# Designing a Minibinder Against an Acrididae Lysozyme

The target is lysozyme from Acrididae, the grasshopper family.

Target sequence: MATTARHLTPLLLLIVSPFAASQGEGLVVSEQCLHCLCVANGCDTEKVCGDGERNCGPFQISEPFWVDAYKPVIPGDLPTDLRAFQRCADDIFCSAKAVEAYMGRFPKDCNGDGSVDCMDFMLIHQHGPGACGGDRTVAPVLRFIACWNSIKEANSTTQTLPS

Starting binder sequence: MREELEKLAEEIADIFRENLKTMSESEALKEIFKEAEKRSKEKGLTLFEKQALGYLIRKAVREILKELQ

Computed backbone of the complex, before any changes:
Amino acid sequence: MATTARHLTPLLLLIVSPFAASQGEGLVVSEQCLHCLCVANGCDTEKVCGDGERNCGPFQISEPFWVDAYKPVIPGDLPTDLRAFQRCADDIFCSAKAVEAYMGRFPKDCNGDGSVDCMDFMLIHQHGPGACGGDRTVAPVLRFIACWNSIKEANSTTQTLPS
Amino acid sequence: MREELEKLAEEIADIFRENLKTMSESEALKEIFKEAEKRSKEKGLTLFEKQALGYLIRKAVREILKELQ
Repeated sequence: MATTARHLTPLLLLIVSPFAASQGEGLVVSEQCLHCLCVANGCDTEKVCGDGERNCGPFQISEPFWVDAYKPVIPGDLPTDLRAFQRCADDIFCSAKAVEAYMGRFPKDCNGDGSVDCMDFMLIHQHGPGACGGDRTVAPVLRFIACWNSIKEANSTTQTLPS
Repeated sequence: MREELEKLAEEIADIFRENLKTMSESEALKEIFKEAEKRSKEKGLTLFEKQALGYLIRKAVREILKELQ
């Protein structure tokens, strides 16, 4: 658990910098969660980040989302470059890092089940953290639910081998 | 890990370069993803890593198709 510096971040009572917490390390966006977030957003190579698109790439992130995720960049890029967002959003590794960083920064129990889990991350992605108790009947959320239920069923039957 | 998956995607797509000259993209992708599944098992890729490999393969195939025009 990260411990906040006195003036900046949540006090975690451990000597862990706020920067570590903001990088998504130690948060619970698992690889199975990333898989279903990608499925929900239509992970295919035909979604090119074009001019005028508000949501780009395999995770359908926006530029404000990317900024809030601390502007991760692909190798060799600069966060101040005019096209840095587009290149990151279209890159499955960079955009996944942005999702991890965003969810580490804005965790919320959107569905009221007492914990912050991947369903909450989907709702936060879809509606923002301030409105994440919102509509669950939209197509991306329905795709997420189907994917995540399949993962949960596989995990609960330790005999789901091999893929 | 990024570089390994990028290299693997390019290798897989390149195996089918000649097929892409005569097959439709959708037919070729079926064969390409059979090879991708085999390689994913051999390397023990996670669910998300397999998904990332598929994304990278589609990008690599699009680049090959541009070259063949």

Every structure and every binding outcome below was computed, not measured.

## Helix 1 and helix 3 against D91 and H35

The first mutant combined R2M, L47S and Q51E. In the starting design, the first baseline, the binder's R2 on helix 1 packed on the target's P75 and F93 and formed a salt bridge with D91. On helix 3, L47 packed on H35, while Q51 hydrogen-bonded to H35, both side chain and backbone, and packed on H35, C38 and C43. R2M/L47S/Q51E: probably a much worse binder. The model found no reliable placement for the new side chains. A likely factor is that methionine cannot pair with D91, but the three mutations were not separated. The baseline stood.

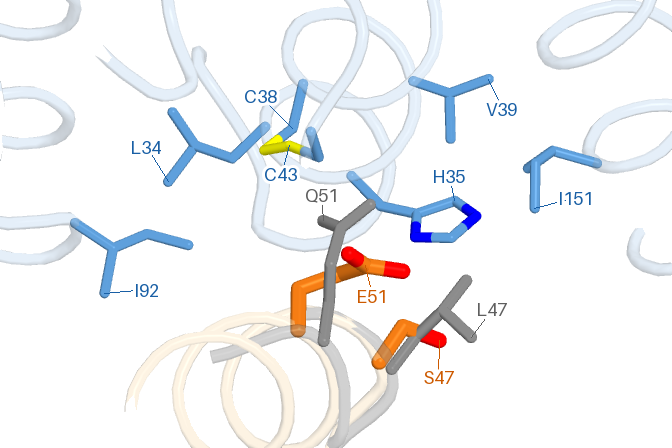
Close-up of Q51E and L47S on the binder, laid onto the earlier design's pose, near target residues H35, C38 and C43; old side chains gray, new ones orange, target residues blue. The close-ups each come from a single predicted structure, whose polar contacts are dashed; the discussion ignores those that don't recur across predictions.

The next mutant carried R2H and R62Q. R2 held the contacts just described; R62, further along helix 3, made only slight contact with the target's E46. If R2H and R62Q went ahead, the baseline was predicted to remain much the better binder. H2 still packed on F93 but lost P75 and the salt bridge with D91, Q62 had no lasting contact, and the whole pose shifted. Histidine is shorter than arginine and mostly uncharged at neutral pH, which probably made it a poor partner for D91. The baseline was kept.

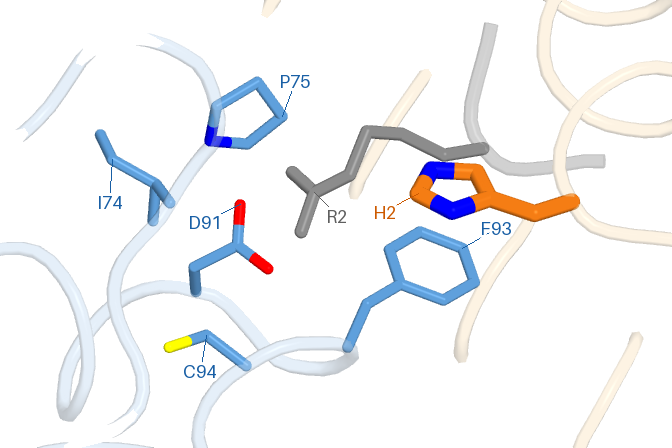
Close-up of R2H on the binder, near target residues P75, D91 and F93.

## Helix 3 over L34, I92 and E46

This mutant paired S26K with F48W. S26, on helix 2, had no lasting contact with the target. F48, on helix 3, packed on the target's E31, L34, F59, I92 and A96. Carrying S26K and F48W, the binder was predicted to form a stronger interaction than the baseline's. W48 kept all of F48's contacts and added H35, while K26 still touched nothing. Elsewhere, L5 lost its packing on F93 and T46 its packing on E31. Tryptophan's larger aromatic surface probably helped, though S26K was never tested apart from it. Both mutations entered the new baseline.

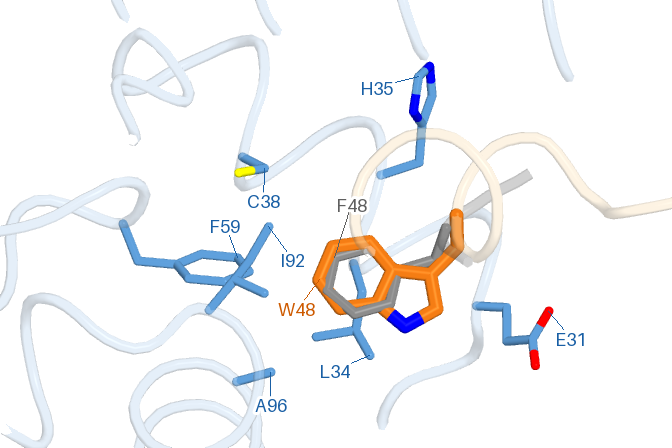
Close-up of F48W on the binder, near target residues E31, L34, H35, F59, I92 and A96.

Next came T46S, L47H and Y55F. In the new baseline, the binder's T46 hydrogen-bonded to the target's E31 and L47 packed on H35. Y55 packed on T45, D91, I92 and F93 and hydrogen-bonded to D91. T46S/L47H/Y55F: probably a worse binder, though not drastically so. S46 kept its hydrogen bond, H47 stayed against H35, and F55 kept its packing but lost the bond to D91. R58 gained a hydrogen bond to T45. Phenylalanine lacks tyrosine's hydroxyl, so that lost bond is one plausible cause. The mutant was set aside.

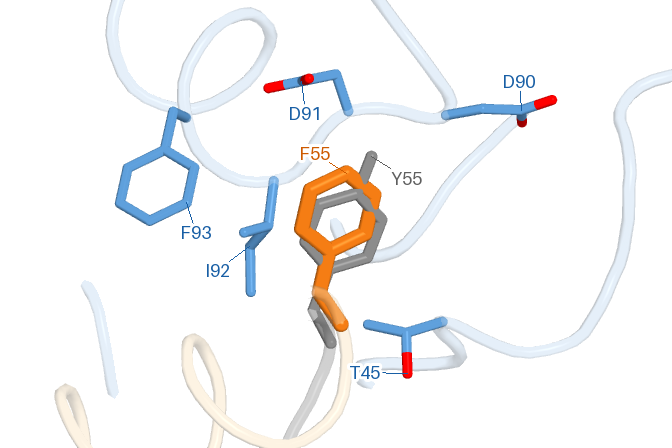
Close-up of Y55F on the binder, near target residues T45, D91, I92 and F93.

The following mutant joined R2L to L47Y. R2 paired with the target's D91 and packed on F93, and L47 packed on H35. If R2L and L47Y went ahead, the baseline was expected to be far the better binder. Neither new residue settled into a dependable position. Leucine offers grease but no charge for D91, which probably hurt; what tyrosine did at position 47 cannot be told from this pair. The baseline was unchanged.

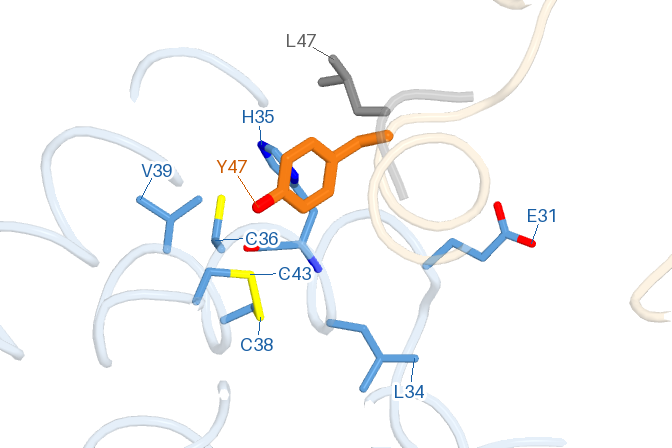
Close-up of L47Y on the binder, laid onto the earlier design's pose, near target residues E31, L34, H35 and C38.

T46H and R58H were then tried together. The binder's T46 hydrogen-bonded to the target's E31, while R58 packed on E46 and formed a salt bridge with it. Carrying T46H and R58H, the binder was predicted to form a far weaker interaction than the baseline's. The modelled pose could not be trusted, so no new contacts can be read from it. Replacing arginine with a mostly neutral histidine probably weakened the pairing with E46, but T46H may have contributed as well. The baseline held.

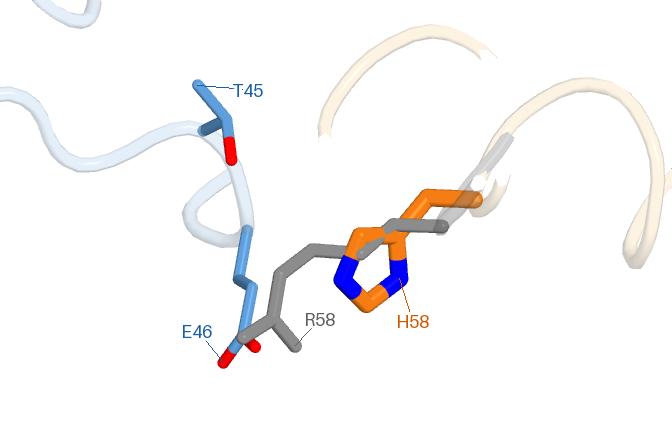
Close-up of R58H on the binder, near target residues T45 and E46.

Another triple mutant held W48L, Y55S and R58K. W48 covered the target's E31, L34, H35, F59, I92 and A96; Y55 packed on T45, D91, I92 and F93 and hydrogen-bonded to D91; R58 paired with E46. W48L/Y55S/R58K: probably a much worse binder. No contacts could be assigned with confidence. R58K kept the positive charge, so suspicion falls more naturally on the two lost aromatic rings, whose smaller replacements would cover less of the target. The mutations were not carried forward.

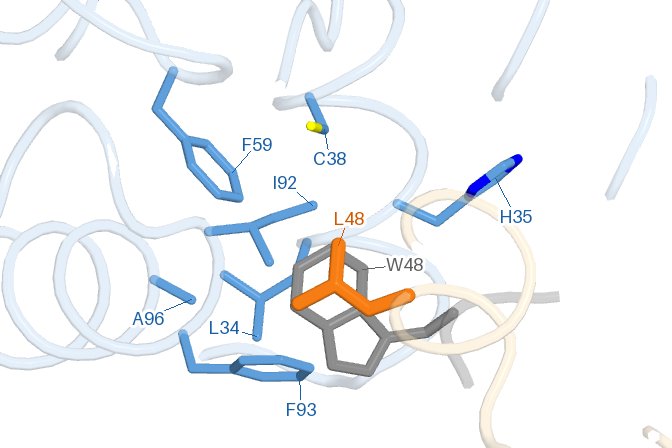
Close-up of W48L on the binder, near target residues L34, H35, F59, I92 and A96.

## Helix 3 and helix 1 against F93

Q51G and A52M changed two neighbors on helix 3. Q51 hydrogen-bonded to the target's H35 and packed on C38 and C43; A52 packed on F93. If Q51G and A52M went ahead, the baseline was predicted to be much the better binder. The model gave no dependable arrangement for either residue. Glycine removes the side chain that reached H35 and tends to loosen a helix, a likely reason for at least part of the loss. The effect of A52M remained hidden behind it, and the baseline continued.

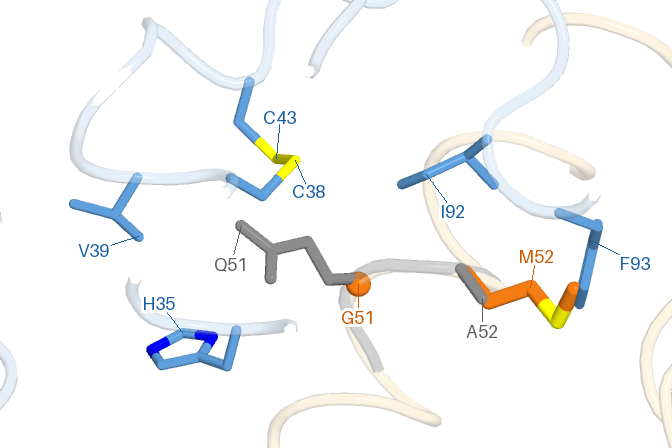
Close-up of Q51G and A52M on the binder, laid onto the earlier design's pose, near target residues H35, C38, C43, I92 and F93.

The next mutant combined A52I with E63Q. A52 packed on the target's F93, and E63, also on helix 3, had no lasting contact. Carrying A52I and E63Q, the binder was predicted to form a stronger interaction than the baseline's. I52 packed on both I92 and F93, while Q63 remained without a contact. R2 gained P75 and L5 regained F93, though W48 lost A96, Q51 lost C38 and Y55 lost its bond to D91; the binder's E6 also came near D91, a like charge. The larger greasy side chain probably suited I92 and F93, but E63Q was not isolated. Both mutations joined the baseline.

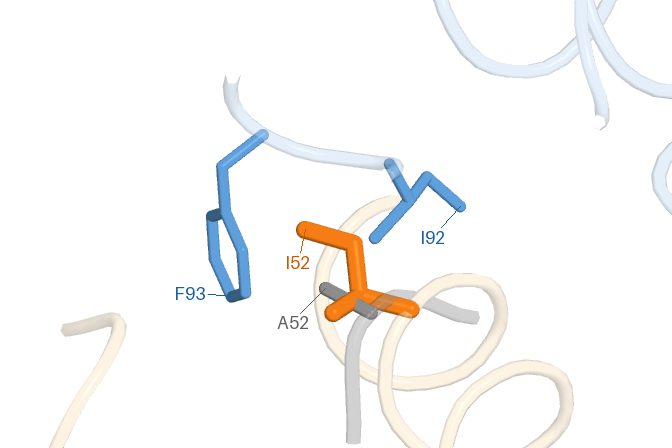
Close-up of A52I on the binder, near target residues I92 and F93.

R2Q and L56Y followed. R2 packed on the target's P75 and F93 and paired with D91; L56, on helix 3, packed on F93. R2Q/L56Y: probably a much worse binder. Neither replacement had a placement worth interpreting. Glutamine is polar but uncharged, so it could not restore the salt bridge with D91, a probable part of the problem. Whether tyrosine at position 56 also did harm is unresolved. The baseline stayed put.

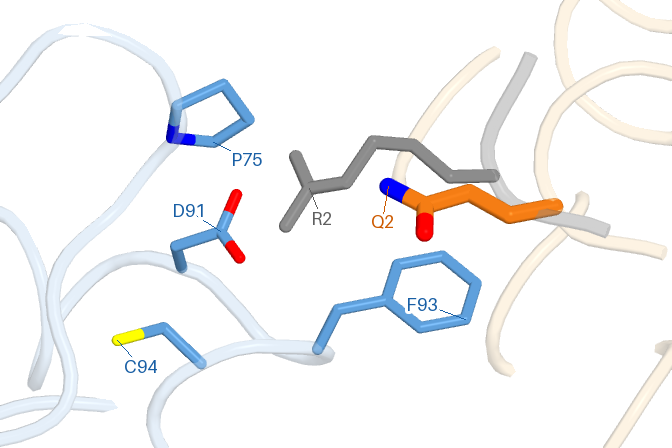
Close-up of R2Q on the binder, near target residues P75, D91 and F93.

A related mutant carried R2K and L5N, both on helix 1. R2 had the same three partners, and L5 packed on the target's F93. If R2K and L5N went ahead, the baseline was expected to be far the better binder. Once more the pose was unreliable. Lysine keeps the positive charge, so loss of charge cannot explain this result; polar asparagine in place of leucine beside F93 is a reasonable suspect. The baseline did not change.

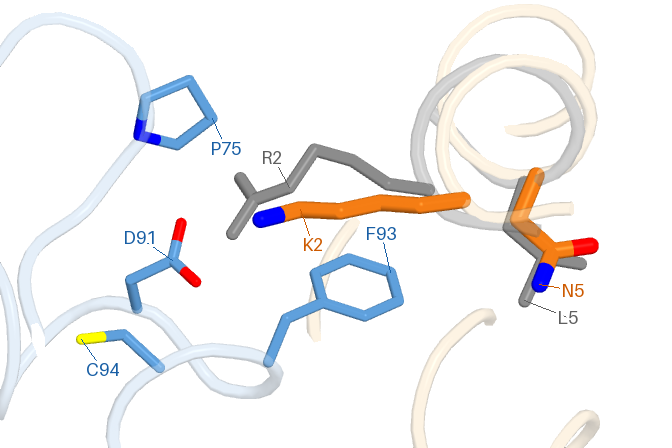
Close-up of R2K and L5N on the binder, laid onto the earlier design's pose, near target residues P75, D91 and F93.

## Helix 3 beside E31, D90 and E46

This mutant carried I32A, S40A and E49K. I32 and S40, on helix 2, had no lasting contact with the target. E49, on helix 3, sat close to the target's E31, acid facing acid. Carrying I32A, S40A and E49K, the binder was predicted to form a stronger interaction than the baseline's. K49 formed a salt bridge with E31, and the two alanines touched nothing. Turning a repulsion into an attraction is the likeliest reason, although the helix 2 mutations were not tested separately. All three became part of the baseline.

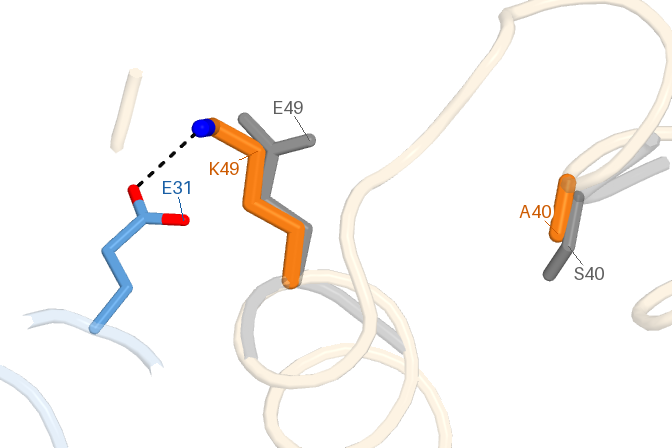
Close-up of E49K and S40A on the binder, near target residue E31.

Next came L47V, Y55D and R58Y. By now L47 packed on the target's H35 and I151. Y55 packed on D44, T45, P58 and I92, and its side chain hydrogen-bonded to the backbone of D90. R58 only grazed C43 and T45. L47V/Y55D/R58Y: probably a much worse binder. V47 brushed H35, D55 had only faint contact with T45 and I92, and Y58 found no partner. Q51's packing on H35 and R62's bond to T45 also disappeared. Aspartate brings a negative charge close to D44 and D90 and gives up the ring, which probably counted against it. The baseline remained.

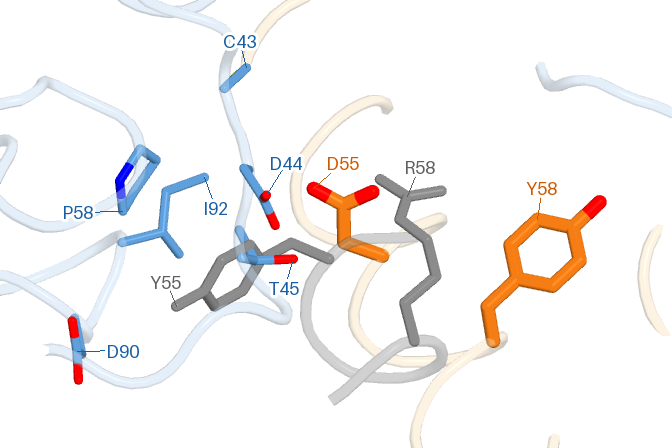
Close-up of Y55D and R58Y on the binder, near target residues C43, D44, T45, P58, D90 and I92.

Y55F returned, now with K59R and R62D. Y55 had the contacts just listed. K59 packed on the target's T45 and hydrogen-bonded to the backbone of D90. R62 packed on T45 and E46, hydrogen-bonded to T45 and formed a salt bridge with E46. If these mutations went ahead, the baseline was predicted to be much the better binder. F55 packed on T45, D91, I92 and F93, and R59 gained a salt bridge with D91, but D62 had no lasting contact. The pose shifted: R58 picked up E46, while R2 lost P75 and D91 and L5 lost F93. Aspartate opposite E46 replaces attraction with repulsion, a probable contributor. The baseline was retained.

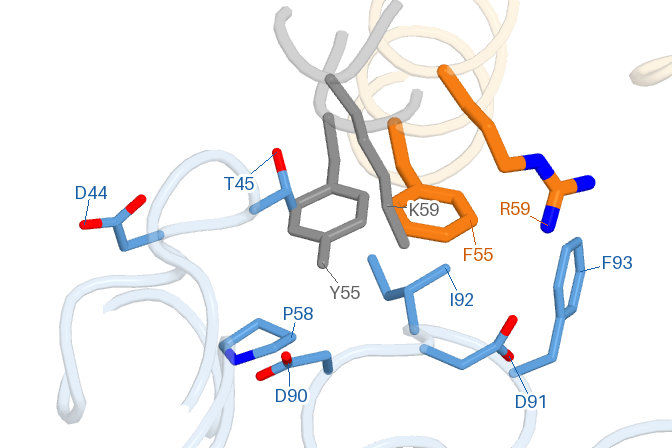
Close-up of Y55F and K59R on the binder, near target residues T45, P58, D90, D91, I92 and F93.

The mutant after that combined R2V, W48M and R62S. R2 paired with the target's D91 and packed on P75 and F93; W48 packed on E31, L34, H35, C38, F59 and I92; R62 held T45 and E46. Carrying these mutations, the binder was predicted to form a far weaker interaction than the baseline's. Nothing in the new pose was firm enough to interpret. Two positive charges and a large aromatic ring were gone at once, which probably explains much of the loss without ranking the three. The baseline was kept.

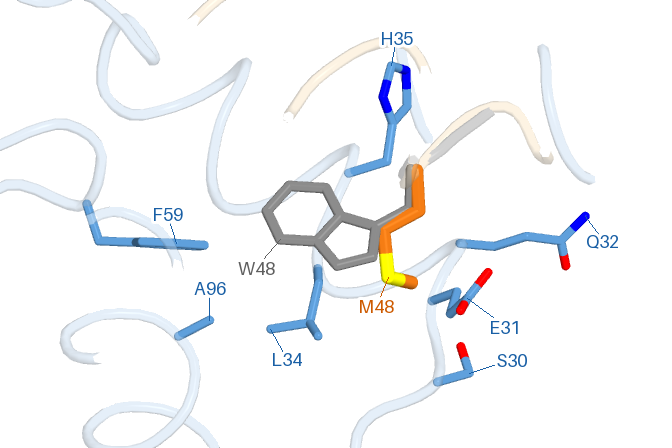
Close-up of W48M on the binder, laid onto the earlier design's pose, near target residues E31, L34, H35, F59 and A96.

## Helix 1 and helix 3 against F93 and H35

L5I and Q51I were paired. L5 packed on the target's F93, and Q51 hydrogen-bonded to H35 while packing on H35 and C43. L5I/Q51I: probably a much worse binder. I51 still packed on H35 and C43 but lost the hydrogen bond, and I5 no longer held F93. Isoleucine has no polar group to offer H35, a likely cost, though the lost F93 contact may matter just as much. The baseline was unchanged.

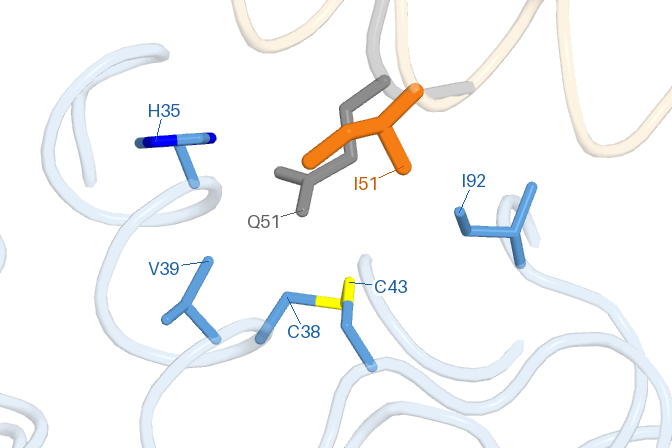
Close-up of Q51I on the binder, near target residues H35, C38, C43 and I92.

The overall best was therefore the baseline carrying S26K, F48W, A52I, E63Q, I32A, S40A and E49K. It was predicted to bind far better than the starting design.

Final binder sequence: MREELEKLAEEIADIFRENLKTMSEKEALKEAFKEAEKRAKEKGLTLWKKQILGYLIRKAVRQILKELQ

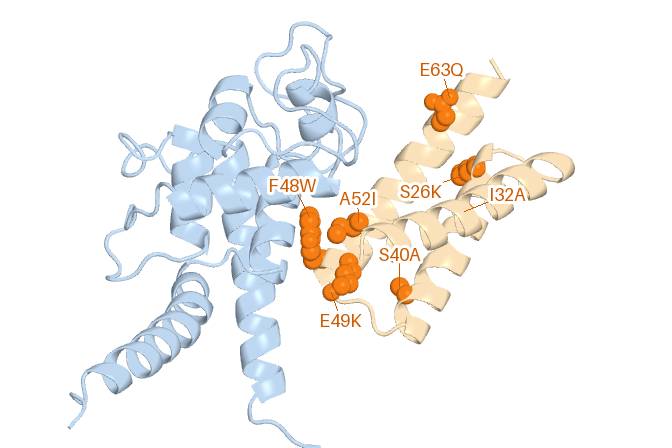
The whole final complex, with the target in pale blue, the binder in pale orange and the side chains that differ from the start as orange spheres.

## What this target wants from a binder

The predictions favored a greasy, partly aromatic helix 3 framed by positive charge. At position 48, tryptophan over the target's L34, H35, F59 and I92 looked best; leucine and methionine appeared only in failed combinations. At 52, isoleucine suited I92 and F93, while methionine was tried only beside a glycine. Leucines at 5, 47 and 56 are worth keeping, though no replacement there was tested alone.

Around this core, the target's acids call for basic partners: K49 for E31, R62 for E46 and R2 for D91. Every replacement of R2 failed, even lysine, but always in company, so arginine is the safe choice rather than a proven requirement. Y55 is best left as tyrosine, since phenylalanine, serine and aspartate all came in losing mutants. Q51 should keep its polar reach to H35; glutamate, glycine and isoleucine did not replace it successfully.

Above all, the predictions advise against placing acids near E31, E46, D90 or D91, and against trimming the large side chains that cover the target's greasy surface.